# Reading the surface of a bacterial RNase P protein

An isoleucine on an exposed strand stands out at this site on the bacterial ribonuclease P protein component, offering a binder both a backbone to pair with and a greasy side chain to lean on. Our starting minibinder has 64 residues and meets the target with a short strand and several helices.

Target sequence: MEQLDNRFPAERRLRKRRDFIKCKQMGRIIHTSHFLVFALKRDDEQVRLGVTVSRRVGGAVTRNRVKRLIREFFRTRQQQLPKGFDLSIIAKGHAGNIDLATVCSELEVLLRPEVYEKKRLKRSCSGKS

Starting binder: MIMEVSEFRNRFLKWLKENGHKYLSPEDLEKLKKAVEEDLEQGVREGPAEEAFDKFLEWLKEQQ

The predicted pose of the binder on its target:
């Protein structure tokens, strides 16, 4: 009889599916002047990088240049990134003339662990002693 | 700006319901809504969605 299986209702099965979607979609979105960054939690300790450059940035040469600048930032700072996140970087349409210094300045926030914390209760916008 | 993915998704879905028709065909709008519900990051990377997404980001910035 189905009565004995009521301890595992359809809600639990939906919660598992919802947990899977939530886990895949859990994390932070960081919006800077030139970038939108998805820092999405993974189920393991790997780190993956995806780079997308808006077609509004320009032609293929310009978009590939922007991609290379972003990848250079991550290549040189790979050891400082927290593990267990998929990082998806989207360069917004006005990023066409961005230089490496600006890329580094804007994305350096991703090296700070508190950016990835869901419930960080900060007393101010800056750190405190 | 930093936001939880779930909050971002909910705001984008609400914005799409109210404004998406301005930028997307009904078919593309329904595809984008479904994609955003299932995998927000992948959904916003699809080509037809790019203009709508940019407009949403502009709108979101103005709410600050």
């Amino acid at each position: 009889m189905e009565q004995l299986d009521n301890r595992f209702p359809a809600e639990r099965r939906l919660r598992k599916r919802r947990d899977f979607i939530k886990c895949k979609q859990m994390g932070r979105i960081i919006h800077t002047s030139h970038f939108l960054v998805f820092a999405l939690k993974r189920d393991d300790e790997q780190v993956r990088l995806g780079v997308t450059v808006s077609r509004r940035v320009g032609g293929a040469v310009t978009r590939n240049r922007v991609k290379r600048l972003i990848r250079e930032f991550f290549r040189t700072r790979q050891q400082q990134l927290p593990k267990g996140f998929d990082l998806s970087i989207i360069a917004k349409g006005h990023a066409g003339n961005i230089d490496l210094a600006t890329v580094c300045s804007e994305l350096e926030v991703l090296l700070r662990p508190e950016v990835y914390e869901k419930k960080r209760l900060k007393r101010s916008c800056s750190g405190k002693s | 700006m930093i936001m939880e993915v779930s909050e971002f998704r909910n705001r984008f879905l609400k914005w799409l319901k109210e404004n998406g028709h301005k930028y997307l065909s009904p078919e593309d709008l329904e595809k984008l809504k479904k994609a955003v519900e299932e995998d927000l990051e992948q959904g916003v990377r699809e080509g037809p969605a790019e203009e709508a997404f940019d407009k949403f980001l502009e709108w979101l910035k103005e709410q600050q």

Every structure and every rise or fall in binding here is computed, and none has been checked by measurement. Each trial is compared with the best design so far, and swaps always refer to the binder.

## The helices and the strand

Would R45Y+D54K be expected to raise or lower binding? Binder Arg45 hydrogen-bonds to target Ser88, and binder Asp54 forms a salt bridge with target Arg56.

Prediction: lower it greatly, so the starting design stays. No reliable binding arrangement emerges. A lysine facing an arginine plausibly turns attraction into repulsion, though the tyrosine may share the blame.

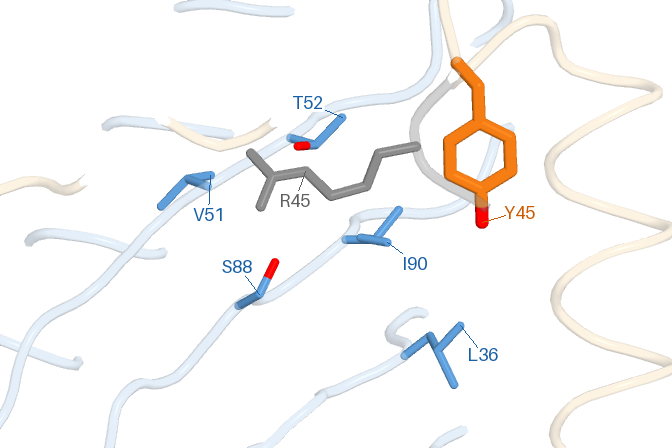
R45Y near target Thr52, Ser88 and Ile90, with the old side chain gray, the new one orange and the target's residues blue. Throughout, dashed lines are the polar contacts of just the one model drawn; the discussion ignores those that don't recur across predictions.

How would you describe the modelled impact of M3I+L40I+E46F+L57F? Binder Met3 pairs its backbone with target Ile29, the isoleucine we began with. Binder Leu40 touches target Phe38, binder Glu46 has no steady partner, and binder Leu57 meets target Leu36 and Lys92.

Prediction: positive, and all four swaps carry forward. Ile3 adds side-chain contact with target Ile29, and Ile40 adds a backbone hydrogen bond to target Gln25. Phe57 lies against target His31 and Leu36, while Phe46 finds no partner. Closer nonpolar packing may explain the gain, but no single swap can claim it.

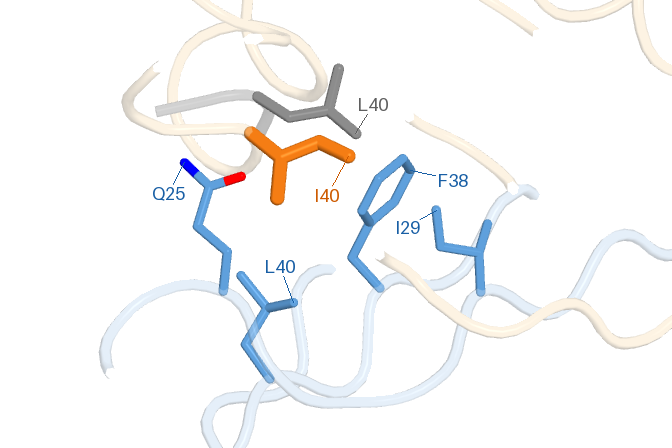
L40I beside target Gln25, Ile29, Phe38 and Leu40.

Does I3A+E41D make a weaker predicted binder? Binder Ile3 holds target Ile29 by backbone and side chain, and binder Glu41 hydrogen-bonds to target Ser88.

Prediction: yes, far weaker, and both are dropped. The complex can no longer be placed with confidence. Both swaps shorten a side chain, perhaps leaving it out of reach of its partner.

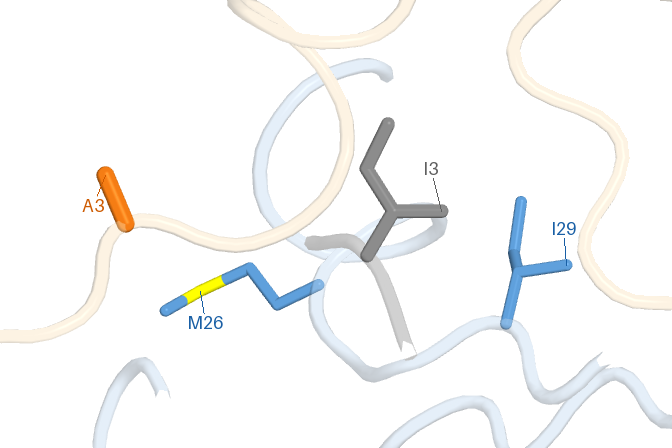
I3A near target Met26 and Ile29, with the variant laid onto the earlier design's pose.

Is predicted binding lower or higher after I2K+I3L? Binder Ile2 nestles among target Arg28, Ile30 and Val115, while Ile3 sits against target Ile29.

Prediction: much lower, with no dependable pose, so neither is kept. Lysine brings positive charge to a largely greasy patch beside an arginine. Leucine lacks the branch near the backbone that suits isoleucine to strands, although unbranched methionine was tolerated at position 3.

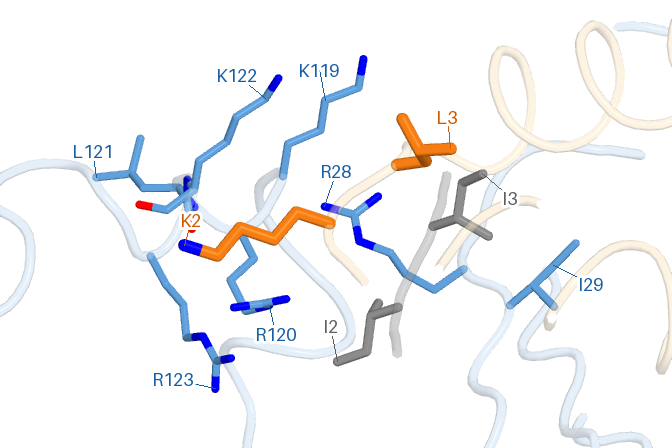
I2K+I3L near target Arg28 and Ile29, with the variant laid onto the earlier design's pose.

## Around target Gln25 and Ile90

Would R9Y+E50L be expected to disrupt binding? Binder Arg9 hydrogen-bonds to target Gln25. Binder Glu50 forms a salt bridge with target Arg56, touches Lys92, and hydrogen-bonds to Ser54 and the Gly93 backbone.

Prediction: yes, binding is plainly reduced, and we discard both. Tyr9 merely rests on target Gln25, and Leu50 on target Ile90. These nonpolar contacts probably cannot repay the lost polar network.

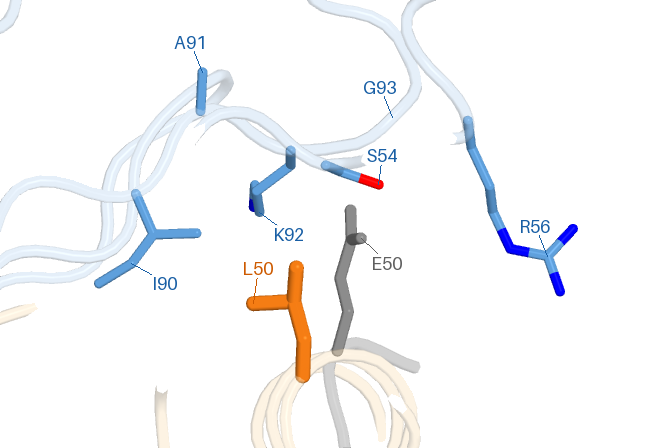
E50L among target Ser54, Arg56, Ile90, Lys92 and Gly93.

Would E38F+V44Y be expected to raise or lower binding? Binder Glu38 only grazes target Ile21 and Gln25, while binder Val44 touches target Phe38 and Ile90.

Prediction: raise it, most likely, giving a new best design so far. Tyr44 keeps both contacts and reaches target Leu36 too, while the binder's new Phe38 stays at the fringe. A large ring covering a nonpolar patch is the likelier explanation, though the swaps were not tested apart.

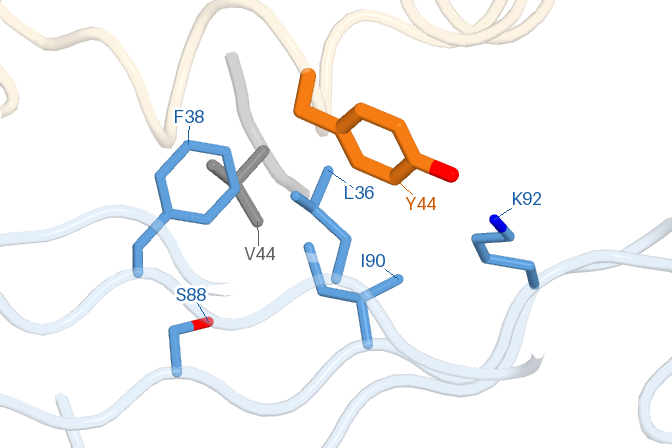
V44Y beside target Leu36, Phe38 and Ile90.

## Along target Gly27 to Ile30

What is the modelled impact of I3L+V5S+F8V+E41V? Binder Ile3 and Phe8 meet target Ile29. Binder Val5 lies along target Gln25 to Ile29, pairing with the Gly27 backbone, and binder Glu41 contacts target Phe38 and Ser88.

Prediction: strongly negative, and none survives. No credible complex forms. Serine and valine remove nonpolar bulk around target Ile29, which may matter, but four swaps at once obscure the cause.

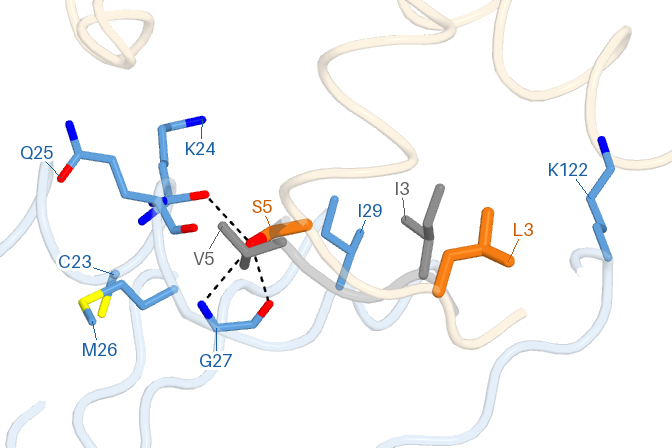
V5S+I3L near target Gln25, Met26, Gly27 and Ile29.

Does I2L+F38Y weaken predicted binding? Binder Ile2 sits against target Arg28, Ile30 and Val115, and binder Phe38 brushes target Ile21, Lys22 and Gln25.

Prediction: yes, greatly, so both go. Leu2 extends to target Ile29, Ala39 and Tyr116, and Tyr38 makes a backbone hydrogen bond to target Gln25. But the binder shifts: its Met1 unpairs from target His31, and its Asp39 and Ile40 lose their bonds to target Gln25. The new contacts seem to come at the cost of alignment.

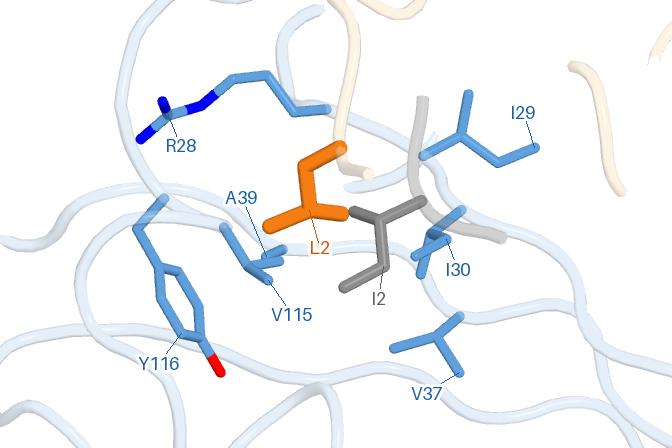
I2L near target Arg28, Ile30, Val115 and Tyr116, with the old binder laid onto the new pose.

Is predicted binding lower or higher after F8L+E41V? Binder Phe8 leans on target Ile29, while binder Glu41 touches target Phe38 and hydrogen-bonds to Ser88.

Prediction: plainly lower, and the pair is set aside. Leu8 and Val41 keep the same neighbours, but the hydrogen bond disappears. That loss, or leucine's smaller surface, could be responsible.

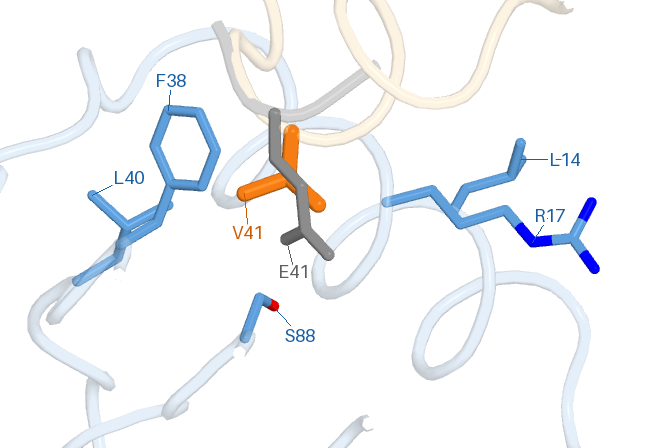
E41V near target Phe38, Leu40 and Ser88.

Would E4D+F8V be expected to disrupt binding? Binder Glu4 forms a salt bridge with target Arg28 and touches Lys118, while binder Phe8 covers target Ile29.

Prediction: yes, severely, and we keep neither. The binder's position becomes uncertain. Aspartate preserves the charge with less reach, and valine may be too small to replace the ring.

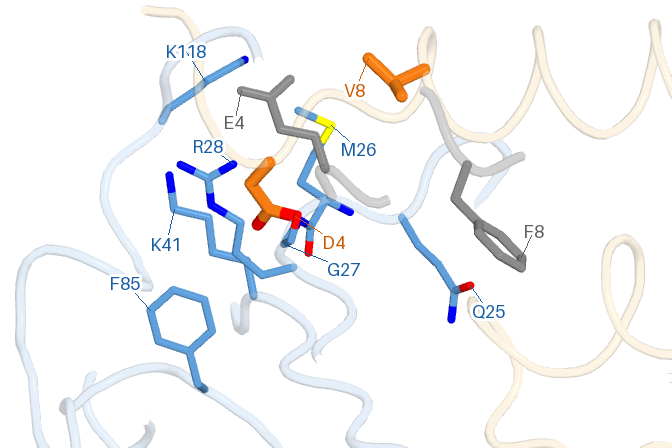
E4D+F8V near target Gly27, Arg28 and Lys118, with the variant laid onto the earlier design's pose.

Would E7P+F8I be expected to raise or lower binding? Binder Glu7 has no lasting target contact, and its neighbour Phe8 rests on target Ile29.

Prediction: lower it sharply, so both are dropped. The prediction settles on no trustworthy arrangement. Proline may distort the first helix, and this is another setback involving loss of the Phe8 ring.

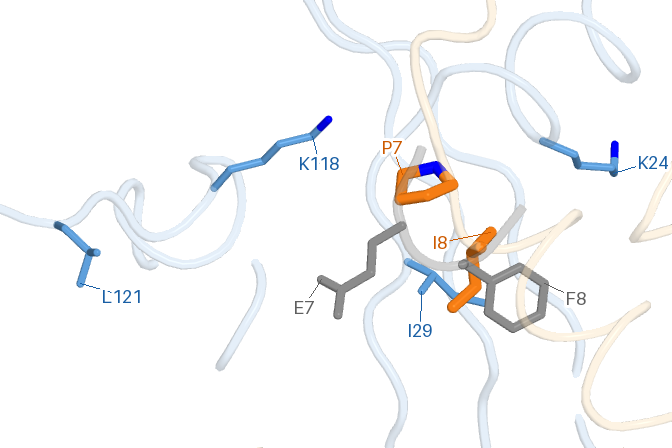
E7P+F8I near target Lys24, Ile29 and Lys118.

## Beside target His31 and Leu36

How would you describe the modelled impact of I2W+F57Y? Binder Ile2 contacts target Arg28, Ile30 and Val115, and binder Phe57 spans target His31 and Leu36.

Prediction: very negative, and neither is retained. Trp2 spreads as far as target Val37 and Leu110, while Tyr57 loses target Leu36. The binder shifts much as it did with Leu2, breaking the backbone pairing with target His31. Position 2 appears sensitive to shape.

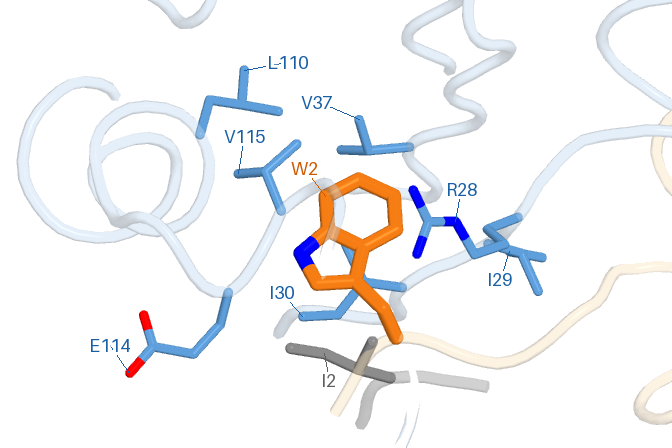
I2W among target Arg28, Ile30, Val37, Leu110 and Val115.

Does I3R+F57W make a weaker predicted binder? Binder Ile3 pairs with target Ile29, and binder Phe57 touches target His31 and Leu36.

Prediction: yes, much weaker, with no convincing pose, so both go. Arginine places a charge beside nonpolar target Ile29, and tryptophan may crowd the space that phenylalanine fills.

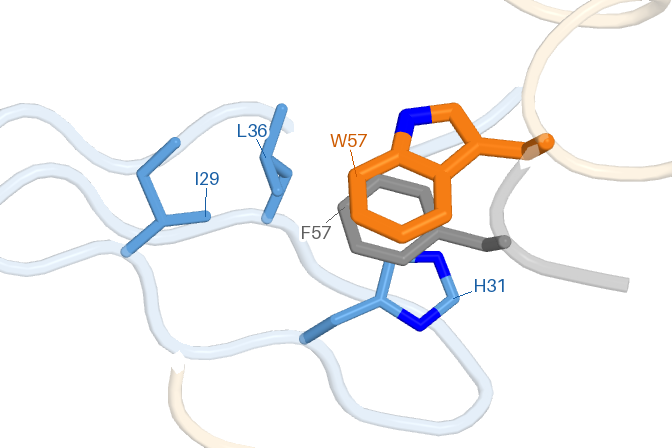
F57W beside target Ile29, His31 and Leu36.

Is predicted binding lower or higher after F57Y+Q64H? Binder Phe57 bridges target His31 and Leu36, whereas binder Gln64 has no regular partner.

Prediction: far lower, and the pair is discarded. Tyr57 again lets go of target Leu36, and binder Ile40 loses its bond to target Gln25. Since His64 makes no steady contact, tyrosine's hydroxyl is the likelier cause, perhaps fitting poorly beside the leucine.

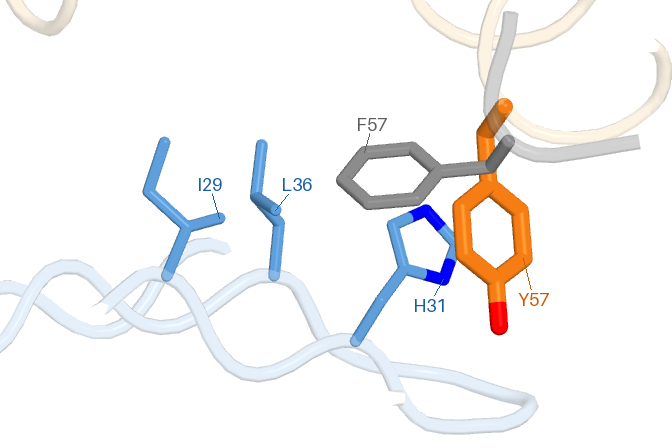
F57Y beside target Ile29, His31 and Leu36.

## The Gln25 loop and the sheet face

Would D39N+Q42K be expected to disrupt binding? Binder Asp39 hydrogen-bonds to target Gln25, and binder Gln42 has no steady contact.

Prediction: no, it enhances binding, and both join the best design so far. Asn39 makes a backbone hydrogen bond to target Gln25, and binder Glu41 switches its bond from target Ser88 to Gln25. Lys42 finds no partner. A better arrangement around the glutamine may help, though the contacts do not settle why.

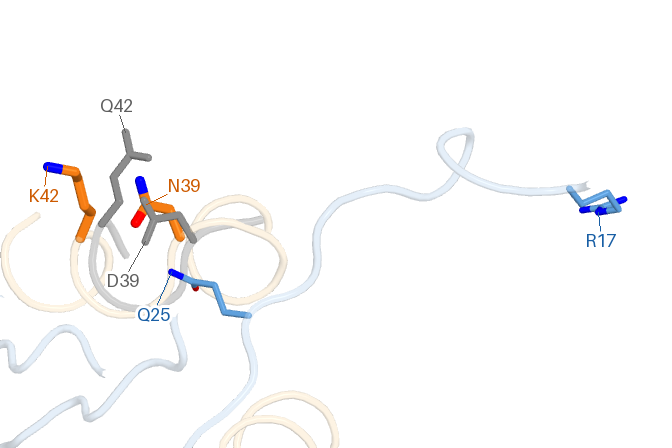
D39N+Q42K near target Arg17 and Gln25.

Would M1L+I2V+Y44F+E51K be expected to raise or lower binding? Binder Met1 pairs with target His31, and Ile2 meets target Arg28, Ile30 and Val115. Binder Tyr44 covers target Leu36, Phe38 and Ile90, and Glu51 skims target Arg56.

Prediction: lower it greatly, so none is kept. Leu1 preserves the pairing, but Val2 retains only target Ile30, Phe44 loses target Phe38, and Lys51 has no steady contact. Binder Asn39 and Ile40 also release target Gln25. The cost is probably shared.

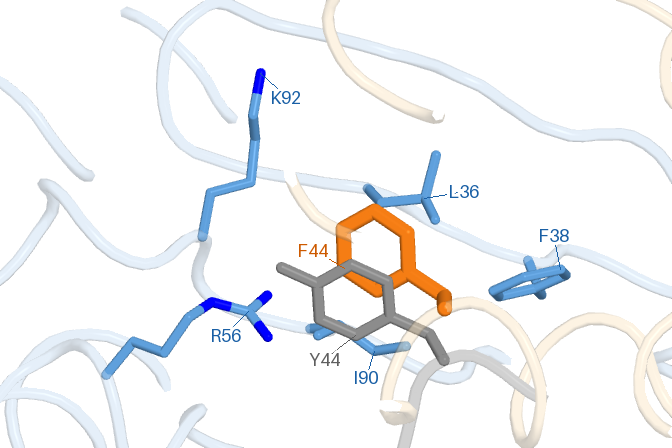
Y44F near target Leu36, Phe38 and Ile90.

What is the modelled impact of I2V+E50F? Binder Ile2 touches target Arg28, Ile30 and Val115, while binder Glu50 bonds to target Ser54 and Arg56.

Prediction: strongly negative, and both are dropped. Val2 keeps its neighbours this time, but Phe50 simply lies against target Arg56, and binder Asp54 loses its salt bridge there too. As with Leu50, removing the acid seems costly.

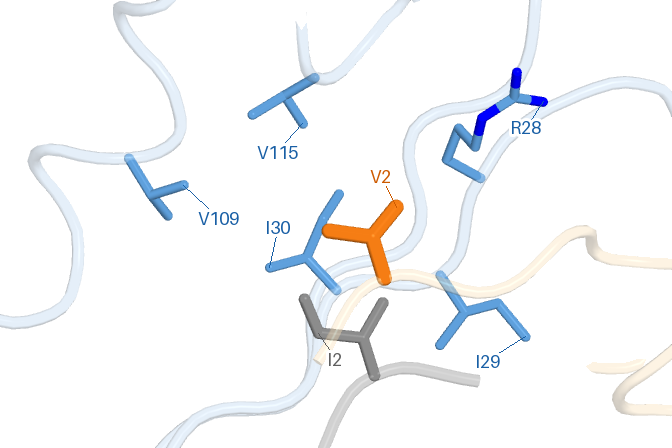
I2V beside target Arg28, Ile30 and Val115.

Does V5F+Y44M weaken predicted binding? Binder Val5 fits along target Met26 to Ile29, and binder Tyr44 spans target Leu36, Phe38 and Ile90.

Prediction: yes, by a wide margin, so neither stays. Phe5 keeps the backbone bond to target Gly27 but turns toward target Lys24, Phe38 and Leu40, while Met44 loses target Ile90. Binder Arg9, Asn39 and Ile40 all release target Gln25, suggesting that the bulky ring pries this region apart.

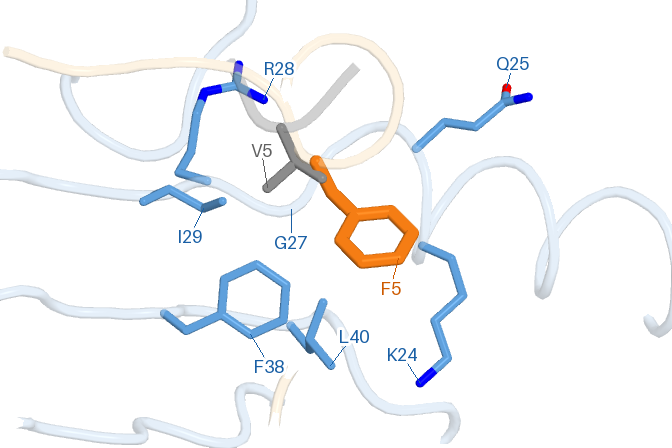
V5F among target Lys24, Gly27, Ile29, Phe38 and Leu40.

## What this target wants

The overall best design carries M3I+E38F+D39N+L40I+Q42K+V44Y+E46F+L57F. It is predicted to bind far better than the start, with a confidently modelled interface.

Final binder: MIIEVSEFRNRFLKWLKENGHKYLSPEDLEKLKKAVEFNIEKGYRFGPAEEAFDKFFEWLKEQQ

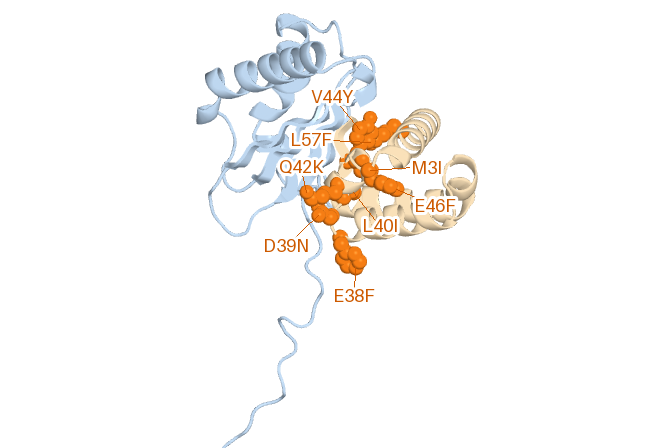
The whole final complex, with the target pale blue, the binder pale orange and side chains that differ from the start as orange spheres.

Because swaps always came in groups, preferences at single positions are inferences. The predictions favor backbone pairing from binder positions 1, 3 and 5 to target His31, Ile29 and Gly27, with isoleucine at 2 and 3 and compact valine at 5. They favor aromatic rings over the nonpolar surface: binder Phe8 on target Ile29, Tyr44 across target Leu36, Phe38 and Ile90, and Phe57 against target His31 and Leu36.

Around that core, they favor acids, with binder Glu4 facing target Arg28, and Glu50 and Asp54 facing target Arg56. Binder Arg9, Asn39, Ile40 and Glu41 supply hydrogen bonds to target Gln25.

The predictions argue against positive charge at binder positions 2, 3 and 54, nonpolar replacements for Glu50, smaller side chains at 8, and tyrosine or tryptophan at 57. They also warn against gaining contacts at the expense of strand pairing or the bonds to target Gln25.